Substitutions in a minibinder against a DUF1844 domain-containing protein

A glycine in the middle of a helix, with no side chain to cover its backbone, marked the binding site on the target, a DUF1844 domain-containing protein. The binder was a 92-residue minibinder with two helices joined by a loop. All structures and binding effects described here were predicted by a model, and none was measured in a laboratory.

Target sequence: MAEASNESSDSSQSTQDRPKLPPVDFSAFIAELGMTAVTYLGGYQNPETKEVLVDLEMAKRTIDTIDLLKEKTKGNLTAPESNLLDNTLYNLRMTYIRIANNPPPPPTPGTSESGSEAPSEETKPENE

Starting binder sequence: MSKKGKKLSKKEKEEKKHAKNLLKLLKIFLKEQKKQEKEFKKYLKKLKKAKKKGKDISDDEINEAKALVKYRRNGRKQLENAIRFTRRLINQ

A model of the two together, with the target as the first chain:
Amino acid sequence: MAEASNESSDSSQSTQDRPKLPPVDFSAFIAELGMTAVTYLGGYQNPETKEVLVDLEMAKRTIDTIDLLKEKTKGNLTAPESNLLDNTLYNLRMTYIRIANNPPPPPTPGTSESGSEAPSEETKPENE
Amino acid sequence: MSKKGKKLSKKEKEEKKHAKNLLKLLKIFLKEQKKQEKEFKKYLKKLKKAKKKGKDISDDEINEAKALVKYRRNGRKQLENAIRFTRRLINQ
Repeated sequence: MAEASNESSDSSQSTQDRPKLPPVDFSAFIAELGMTAVTYLGGYQNPETKEVLVDLEMAKRTIDTIDLLKEKTKGNLTAPESNLLDNTLYNLRMTYIRIANNPPPPPTPGTSESGSEAPSEETKPENE
Repeated sequence: MSKKGKKLSKKEKEEKKHAKNLLKLLKIFLKEQKKQEKEFKKYLKKLKKAKKKGKDISDDEINEAKALVKYRRNGRKQLENAIRFTRRLINQ
């Protein structure tokens, strides 16, 4: 029974080793970009201002960035990575299209930037 | 998720379906951010422990690791907020 049981040298979590940064992760990167787009699409309320941002130009720019990444990584993604990327693009594009085709009416206070109070006349509720 | 009642318009049903799909995606994003936050917290803890043991680790390195943890924590909190908001759309 020749056992080289040197468990202490085997799991040498020796303290002199410098801790290493966590490795980069493509799925985490896509999740960050996806959340950035969600923020521009009104899916996030700023906790300090209580406002919801809708910025379709920046949302489209972020979605196009994710689409560029899909193009540049074609053939190089794992199945989970590819599934996340495709699911992200699909949902973001659907959200973008719905907002772009149906711009929100003046929102209720406290949930988004409402455009239109009535600075005089232009925001009269009769508008819609 | 609860039942939505039977008076939903076609437009409201489509919006709920979209919100449910988005919610699933946001939960996947949250899982990724929680994993990243946990890994950076572990990294910070190891840096602090190594510094106490005399390793050549500067205060600047500790502060940088703290900033990385804060960045990940803020991302997690943003996702949690987005999930709460999306759930309100589903339940209304």

That glycine, target Gly34, lay under Phe29 of the binder's first helix, while the second helix ran past target Met35 and Tyr44. Each design was made from, and compared with, the parent sequence, meaning the best binder up to that point. All substitutions were in the binder.

The first design carried p.Glu32Tyr/p.Phe40Tyr/p.Phe85Lys. In the first helix, binder Glu32 had touched target Ser27 and Ala31 near the like-charged Asp25, and binder Phe40 had met target Pro22. In the second, binder Phe85 had rested on target Gly43. Upon substitution, the complex was predicted to form about as readily, and the parent sequence stayed. The new Tyr32 added target Ala28, binder Tyr40 kept the proline contact, and binder Lys85 hydrogen-bonded to the backbone of target Gly42. Gains and losses may have cancelled.

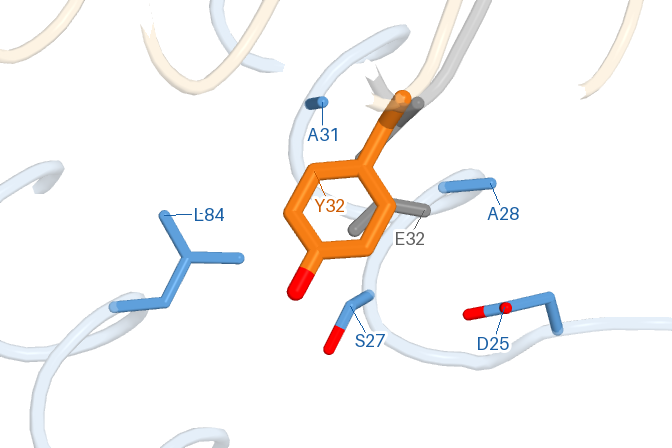
Binder p.Glu32Tyr, with the old side chain gray, the new one orange, and target Asp25, Ser27, Ala28 and Ala31 blue. Each close-up shows one of several predicted models, with close polar atoms joined by dashes; some don't hold up in repeat predictions, and the text doesn't count them.

Before p.Tyr43Phe/p.Leu79Phe/p.Phe85Tyr, binder Tyr43 had lain along the target loop from Pro19 to Pro22, with binder Leu79 on target Met35 and binder Phe85 on target Gly43. Placed in the parent sequence, the set left predicted binding about where it was and was not kept. Binder Phe43 held the same loop, suggesting that the ring mattered more than its hydroxyl. Binder Phe79 added target Ala31, and binder Tyr85 added target Tyr44, Gln45 and Val52, without evident benefit.

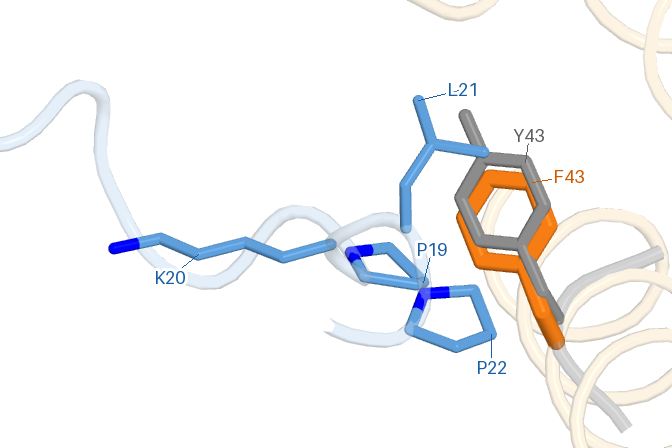
Binder p.Tyr43Phe beside target Pro19, Lys20, Leu21 and Pro22.

The substitution p.Leu26Met replaced a first-helix leucine that touched target Val38. Its computed effect was unfavorable for binding. Methionine still reached the valine, but binder His18 lost target Met94 and binder Leu25 lost target Asn87. The longer, unbranched side chain may have nudged this stretch of helix out of place.

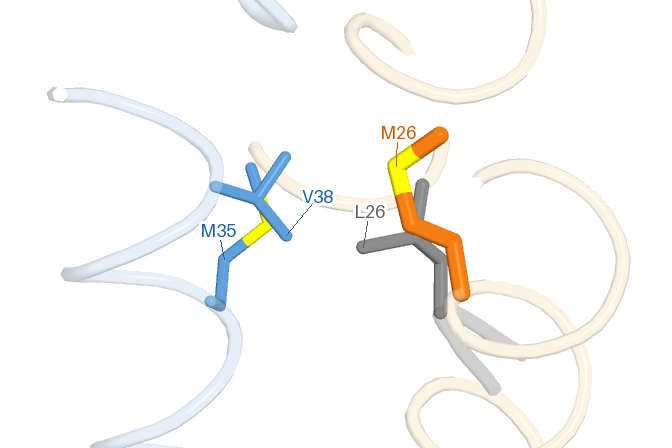
Binder p.Leu26Met with target Met35 and Val38.

In p.Leu25Ala, the neighboring leucine, which had leaned on target Asn87, Thr88 and Asn91, was shortened. Upon this change, the modelled complex formed less readily. Alanine only grazed target Asn91, so a methyl group was probably too short to span the gap between the helices.

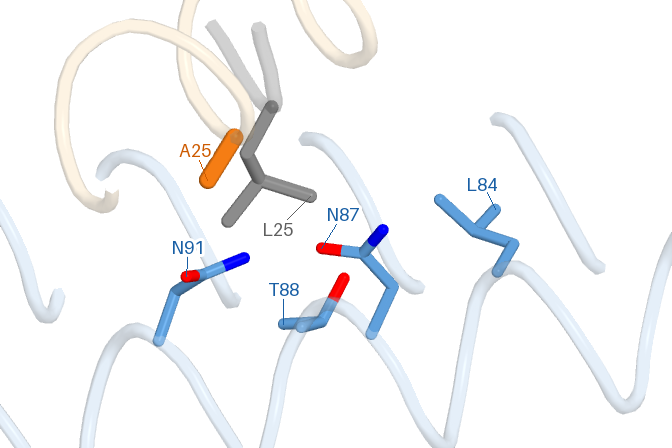
Binder p.Leu25Ala facing target Leu84, Asn87, Thr88 and Asn91.

The substitution p.Phe29Thr exchanged the ring seated among target Ala31, Gly34, Leu84 and Thr88 for a small polar side chain. In the parent sequence, it shifted predicted binding very unfavorably. The binder could not be placed reliably, so no new contacts could be read. The ring had probably filled the hollow left by the target's glycine and alanine, which threonine could not do.

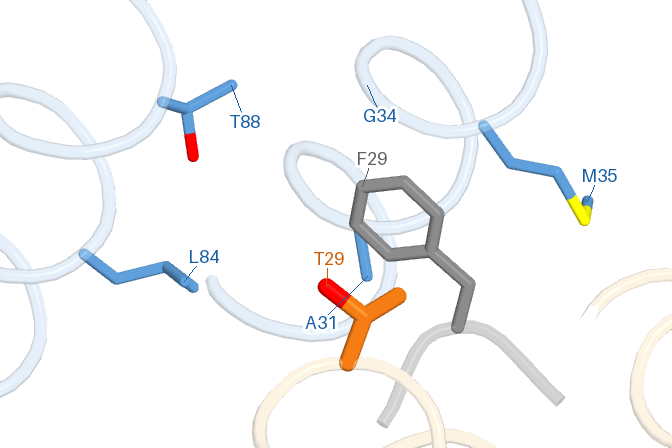
Binder p.Phe29Thr with target Ala31, Gly34, Met35, Leu84 and Thr88.

The design p.Leu26Phe/p.Tyr43Phe/p.Asn81Glu changed the leucine on target Val38, the tyrosine along target Pro19 to Pro22, and a second-helix asparagine that touched target Tyr44 and hydrogen-bonded to the backbone of target Gln45. The predicted effect was unfavorable for binding. Both phenylalanines kept the old partners, but binder Glu81 found no stable contact, and binder Ala82 and Phe85 lost target Met35 and Gly43, respectively. Glutamate's side chain cannot donate a hydrogen bond, making it a plausible cause, though it was not tested alone.

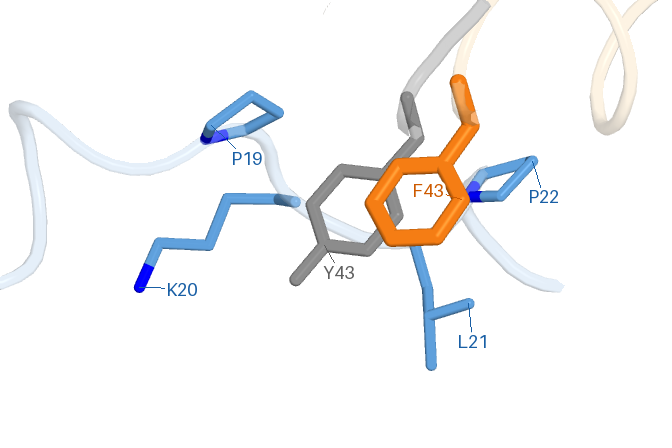
Binder p.Tyr43Phe along the target stretch from Pro19 to Pro22.

Next came p.Phe29His/p.Lys35Tyr/p.Glu61Asp. Binder Phe29 had covered target Gly34, binder Lys35 had brushed target Asp25, and binder Glu61 had formed a salt bridge with target Arg18. Upon these substitutions, the complex was expected to form far less readily. No trustworthy arrangement of the chains emerged. The smaller, more polar ring at binder position 29 was the likeliest cause, given the threonine result, although the shorter aspartate might also have compromised the salt bridge.

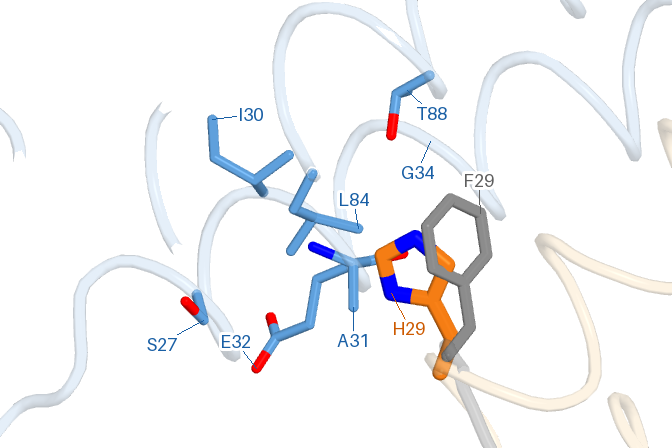
Binder p.Phe29His laid onto the earlier design's pose, among target Ala31, Gly34, Leu84 and Thr88.

The substitution p.Ala82Leu enlarged a second-helix residue that sat against target Met35. Introduced into the parent sequence, it shifted modelled binding unfavorably. Leucine met target Val38 and Gly43 instead, and binder Asn81 came off target Tyr44. Alanine probably allowed a close approach that the bulkier side chain obstructed.

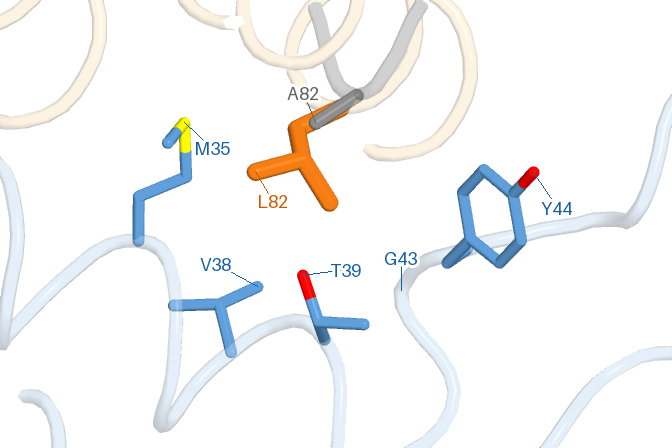
Binder p.Ala82Leu near target Met35, Val38, Gly43 and Tyr44.

In p.Glu15Asp/p.Phe29Met/p.Phe85Val, the replaced residues had touched target Arg98, the hollow at target Gly34, and target Gly43, respectively. The computed effect was strongly unfavorable for binding. Binder Asp15 and Val85 made no lasting contacts, while binder Met29 lay on target Gly34, Met35 and Val38, away from Leu84 and Thr88. Losing the ring that spanned these target helices probably mattered, but the other substitutions may have contributed.

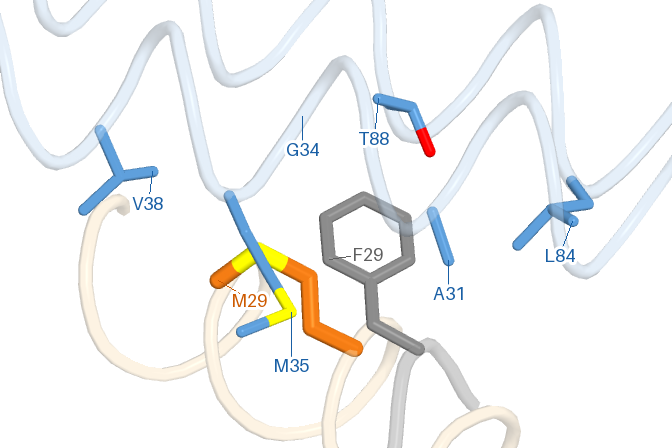
Binder p.Phe29Met with target Gly34, Met35, Val38, Leu84 and Thr88.

The substitution p.Asn81Gln added a methylene to the amide side chain that touched target Tyr44 and bonded to the backbone of target Gln45. With it, the complex was predicted to form more readily, and this design became the parent sequence. Glutamine gave up that hydrogen bond and lay against target Tyr44 and Pro47. Elsewhere, binder Phe85 reached target Tyr44, binder Arg88 hydrogen-bonded to target Gln45, and binder Lys55 formed a salt bridge with target Asp17. The gain may have come from this wider settling of the interface.

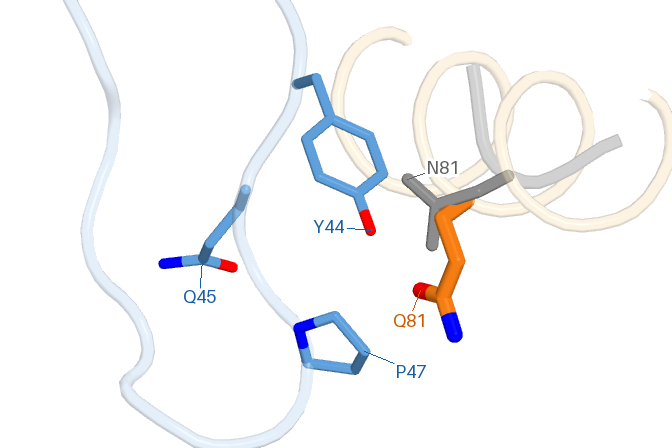
Binder p.Asn81Gln beside target Tyr44, Gln45 and Pro47.

The design p.Tyr71His/p.Gln78Phe/p.Gln81His altered the second helix. Binder Tyr71 had hydrogen-bonded to target Glu32, binder Gln78 had touched target Met35 and Tyr44, and binder Gln81 had met target Tyr44 and Pro47. In the new parent sequence, the set shifted predicted binding unfavorably. Binder His71 hardly reached the glutamate, while the other new residues kept their partners. Target Met35 also lost binder Phe29 and Ala82, so either the missing hydrogen bond or disturbed packing could have been responsible.

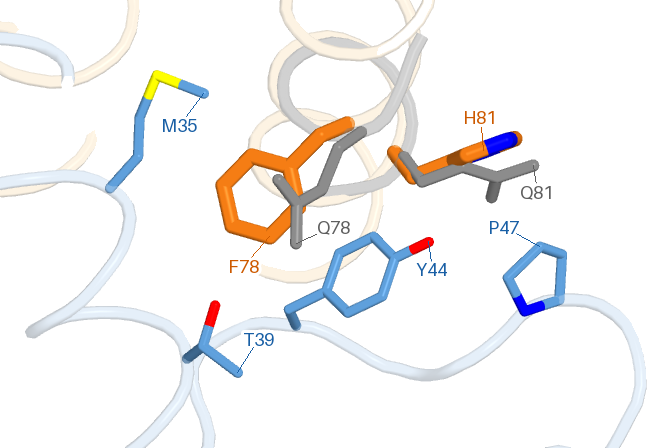
Binder p.Gln78Phe/p.Gln81His with target Met35, Thr39, Tyr44 and Pro47.

On its own, p.Gln78Phe put a ring in place of the glutamine against target Met35 and Tyr44. The modelled effect was unfavorable for binding. Phenylalanine kept both partners and added target Thr39, yet target Met35 again parted from binder Phe29 and Ala82. The rigid ring seemed to gain its own contacts at its neighbors' expense.

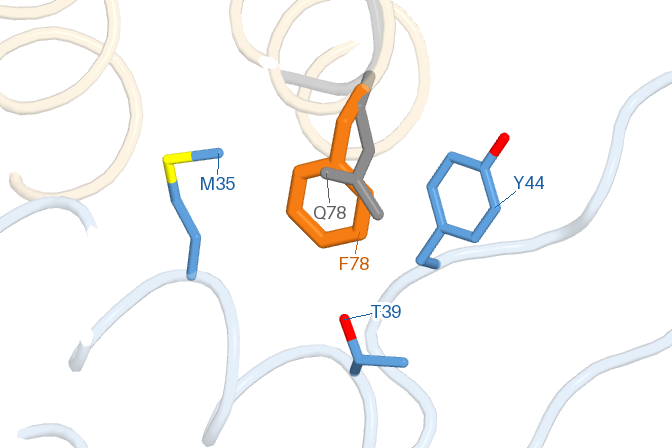
Binder p.Gln78Phe against target Met35, Thr39 and Tyr44.

Before p.Leu22Met/p.Glu32Ile/p.Lys55Gln, binder Leu22 had only skimmed target Val38 and Asn91, binder Glu32 had sat on target Ser27 and Ala31 near Asp25, and Lys55 in the binder's loop had paired with target Asp17. Upon these substitutions, the computed complex formed more readily, and the design became the parent sequence. Binder Met22 settled on target Asn91, binder Ile32 added target Ala28, and binder Gln33 hydrogen-bonded to that alanine's backbone, while binder Gln55 lacked the salt bridge. Closer nonpolar packing and relief of charge repulsion were plausible reasons, but no substitution could be credited alone.

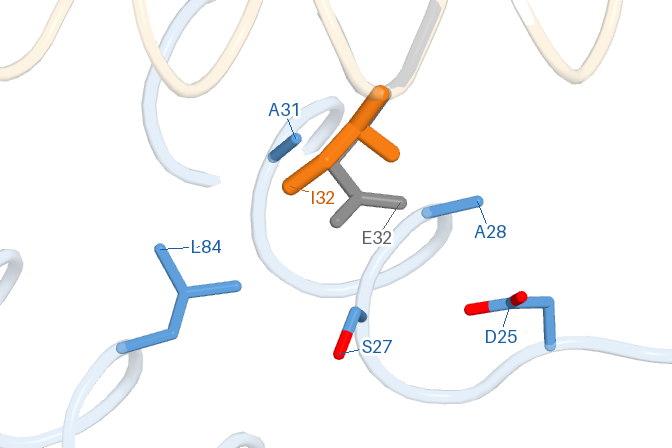
Binder p.Glu32Ile near target Asp25, Ser27, Ala28 and Ala31.

The substitution p.Gln81Asn restored the original residue where glutamine had touched target Tyr44 and Pro47. Placed in this parent sequence, it left predicted binding about where it was, and glutamine stayed. Asparagine now reached both partners too, suggesting that glutamine's earlier advantage depended on the rest of the sequence.

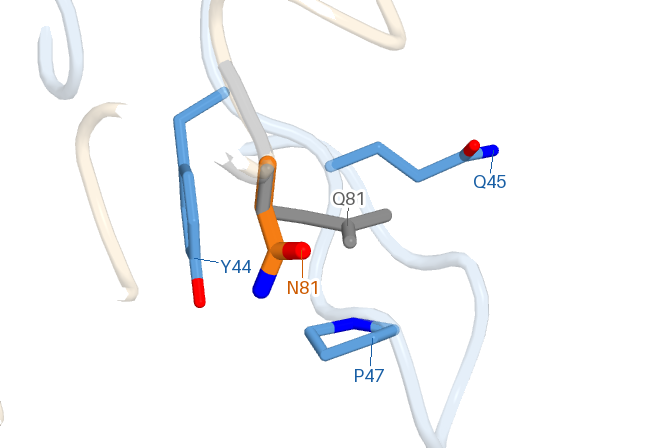
Binder p.Gln81Asn with target Tyr44, Gln45 and Pro47.

The design p.His18Gln/p.Gln81His/p.Phe85Tyr replaced a first-helix histidine that touched target Met94 and hydrogen-bonded to target Thr95 and Arg98, along with two residues on the loop around target Tyr44. The expected effect was neutral for binding, and the set was not kept. Binder Gln18 retained the bond to target Arg98 but lost Thr95, while binder His81 and Tyr85 preserved the loop contacts. The replacements apparently covered much the same surface.

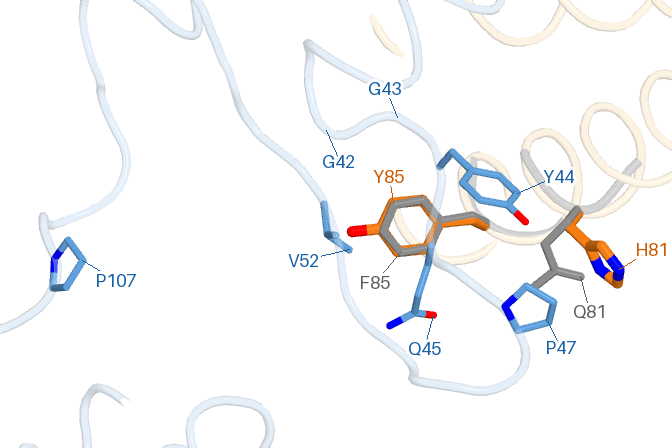
Binder p.Gln81His/p.Phe85Tyr with target Gly43, Tyr44, Gln45, Pro47 and Val52.

The substitution p.Asp56Lys reversed the charge of a loop residue whose backbone hydrogen-bonded to target Arg18. Upon the reversal, the complex was predicted to form about as readily, so aspartate remained. Lysine made the same bond, presumably because a main-chain interaction depends little on the side chain.

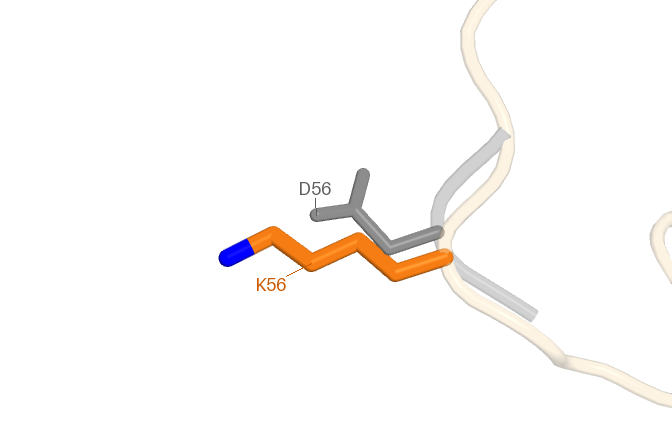
Binder p.Asp56Lys, with no target residue near enough to be drawn.

Early in the first helix, p.Lys11Arg replaced a lysine in glancing contact with target Asn102. In the parent sequence, it left modelled binding essentially unchanged and was not adopted. Arginine made the same faint contact, probably too peripheral to matter.

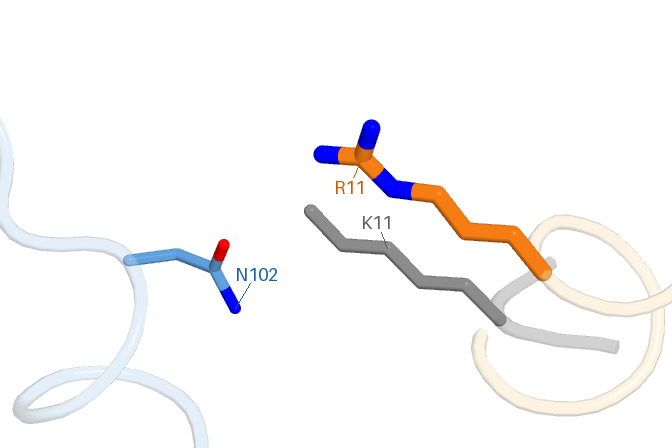
Binder p.Lys11Arg near target Asn102.

For p.Glu15Arg/p.His18Leu/p.Ile28Thr, the glutamate had brushed target Arg98, the histidine had engaged target Met94, Thr95 and Arg98, and the isoleucine had grazed target Leu84 and Asn87. The computed effect was neutral for binding, and the parent sequence stood. Binder Arg15 lay against the like-charged target Arg98, binder Leu18 touched target Met94 and Thr95 without hydrogen bonds, and binder Thr28 scarcely reached target Leu84. The histidine's polar bonds therefore seemed dispensable in this combination.

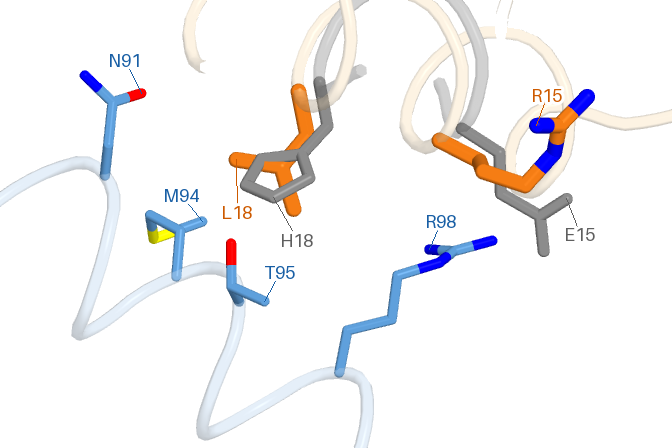
Binder p.Glu15Arg/p.His18Leu facing target Asn91, Met94, Thr95 and Arg98.

The design p.Phe29Trp/p.Glu39Ala/p.Gln81Asn changed the ring over target Gly34, a glutamate on target Pro22, and the glutamine on target Tyr44 and Pro47. Upon these substitutions, the modelled complex formed about as readily, and they were not carried forward. Binder Trp29 hydrogen-bonded to target Thr88 and added target Met35 and Val38, but lost Leu84, while binder Leu26 came off the valine. Binder Ala39 kept target Pro22, and binder Asn81 kept only target Tyr44. The hollow apparently accepted another large aromatic side chain.

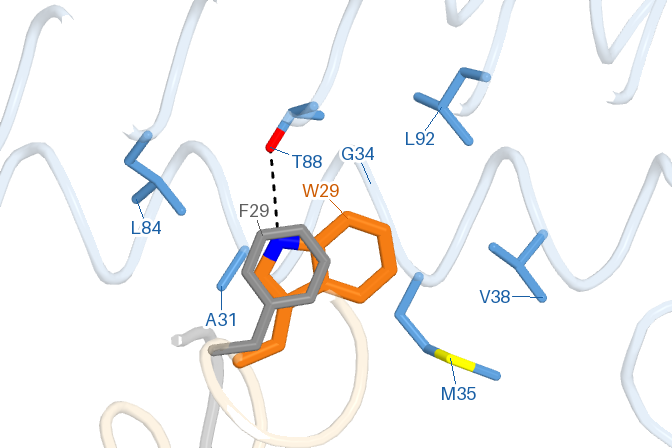
Binder p.Phe29Trp among target Ala31, Gly34, Met35, Val38, Leu84 and Thr88.

The best design overall carried p.Leu22Met/p.Glu32Ile/p.Lys55Gln/p.Asn81Gln. It was predicted to bind better than the starting binder, and its interface was modelled with confidence.

Final binder sequence: MSKKGKKLSKKEKEEKKHAKNMLKLLKIFLKIQKKQEKEFKKYLKKLKKAKKKGQDISDDEINEAKALVKYRRNGRKQLEQAIRFTRRLINQ

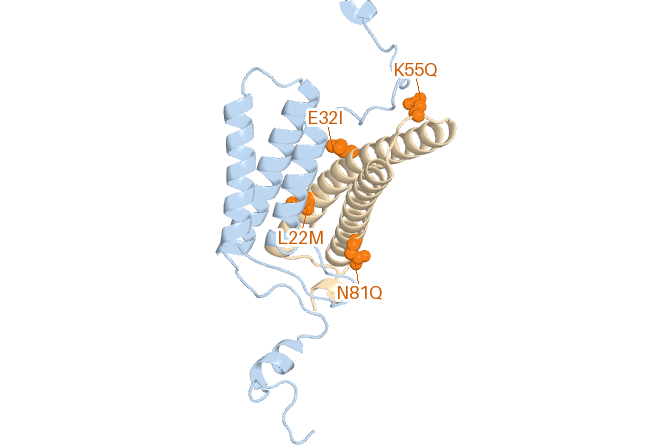
The whole final complex, with the target pale blue, the binder pale orange, and side chains that differ from the start as orange spheres.

Above all, the predictions favored a large aromatic side chain at binder position 29, over target Gly34. Phenylalanine served and tryptophan was tolerated in combination, whereas every design with threonine, histidine or methionine there fared far worse. Nearby, they favored leucine at binder positions 25 and 26. Binder Met22, Ile32 and Gln55 were favored as a set, which removed an acidic side chain from beside target Asp25. An aromatic residue at binder position 43 consistently lined the loop from target Pro19 to Pro22, although nothing else was tried there.

On the binder's second helix, the predictions favored a flexible glutamine at position 78 and a small alanine at 82 around target Met35, with an uncharged polar residue at binder position 81 against target Tyr44. Binder positions 11, 18 and 56 tolerated the changes tried. The things to avoid, by these predictions, were losing the large ring at binder position 29, trimming 25, adding bulk at 78 or 82 and, less certainly, placing a negative charge at 81.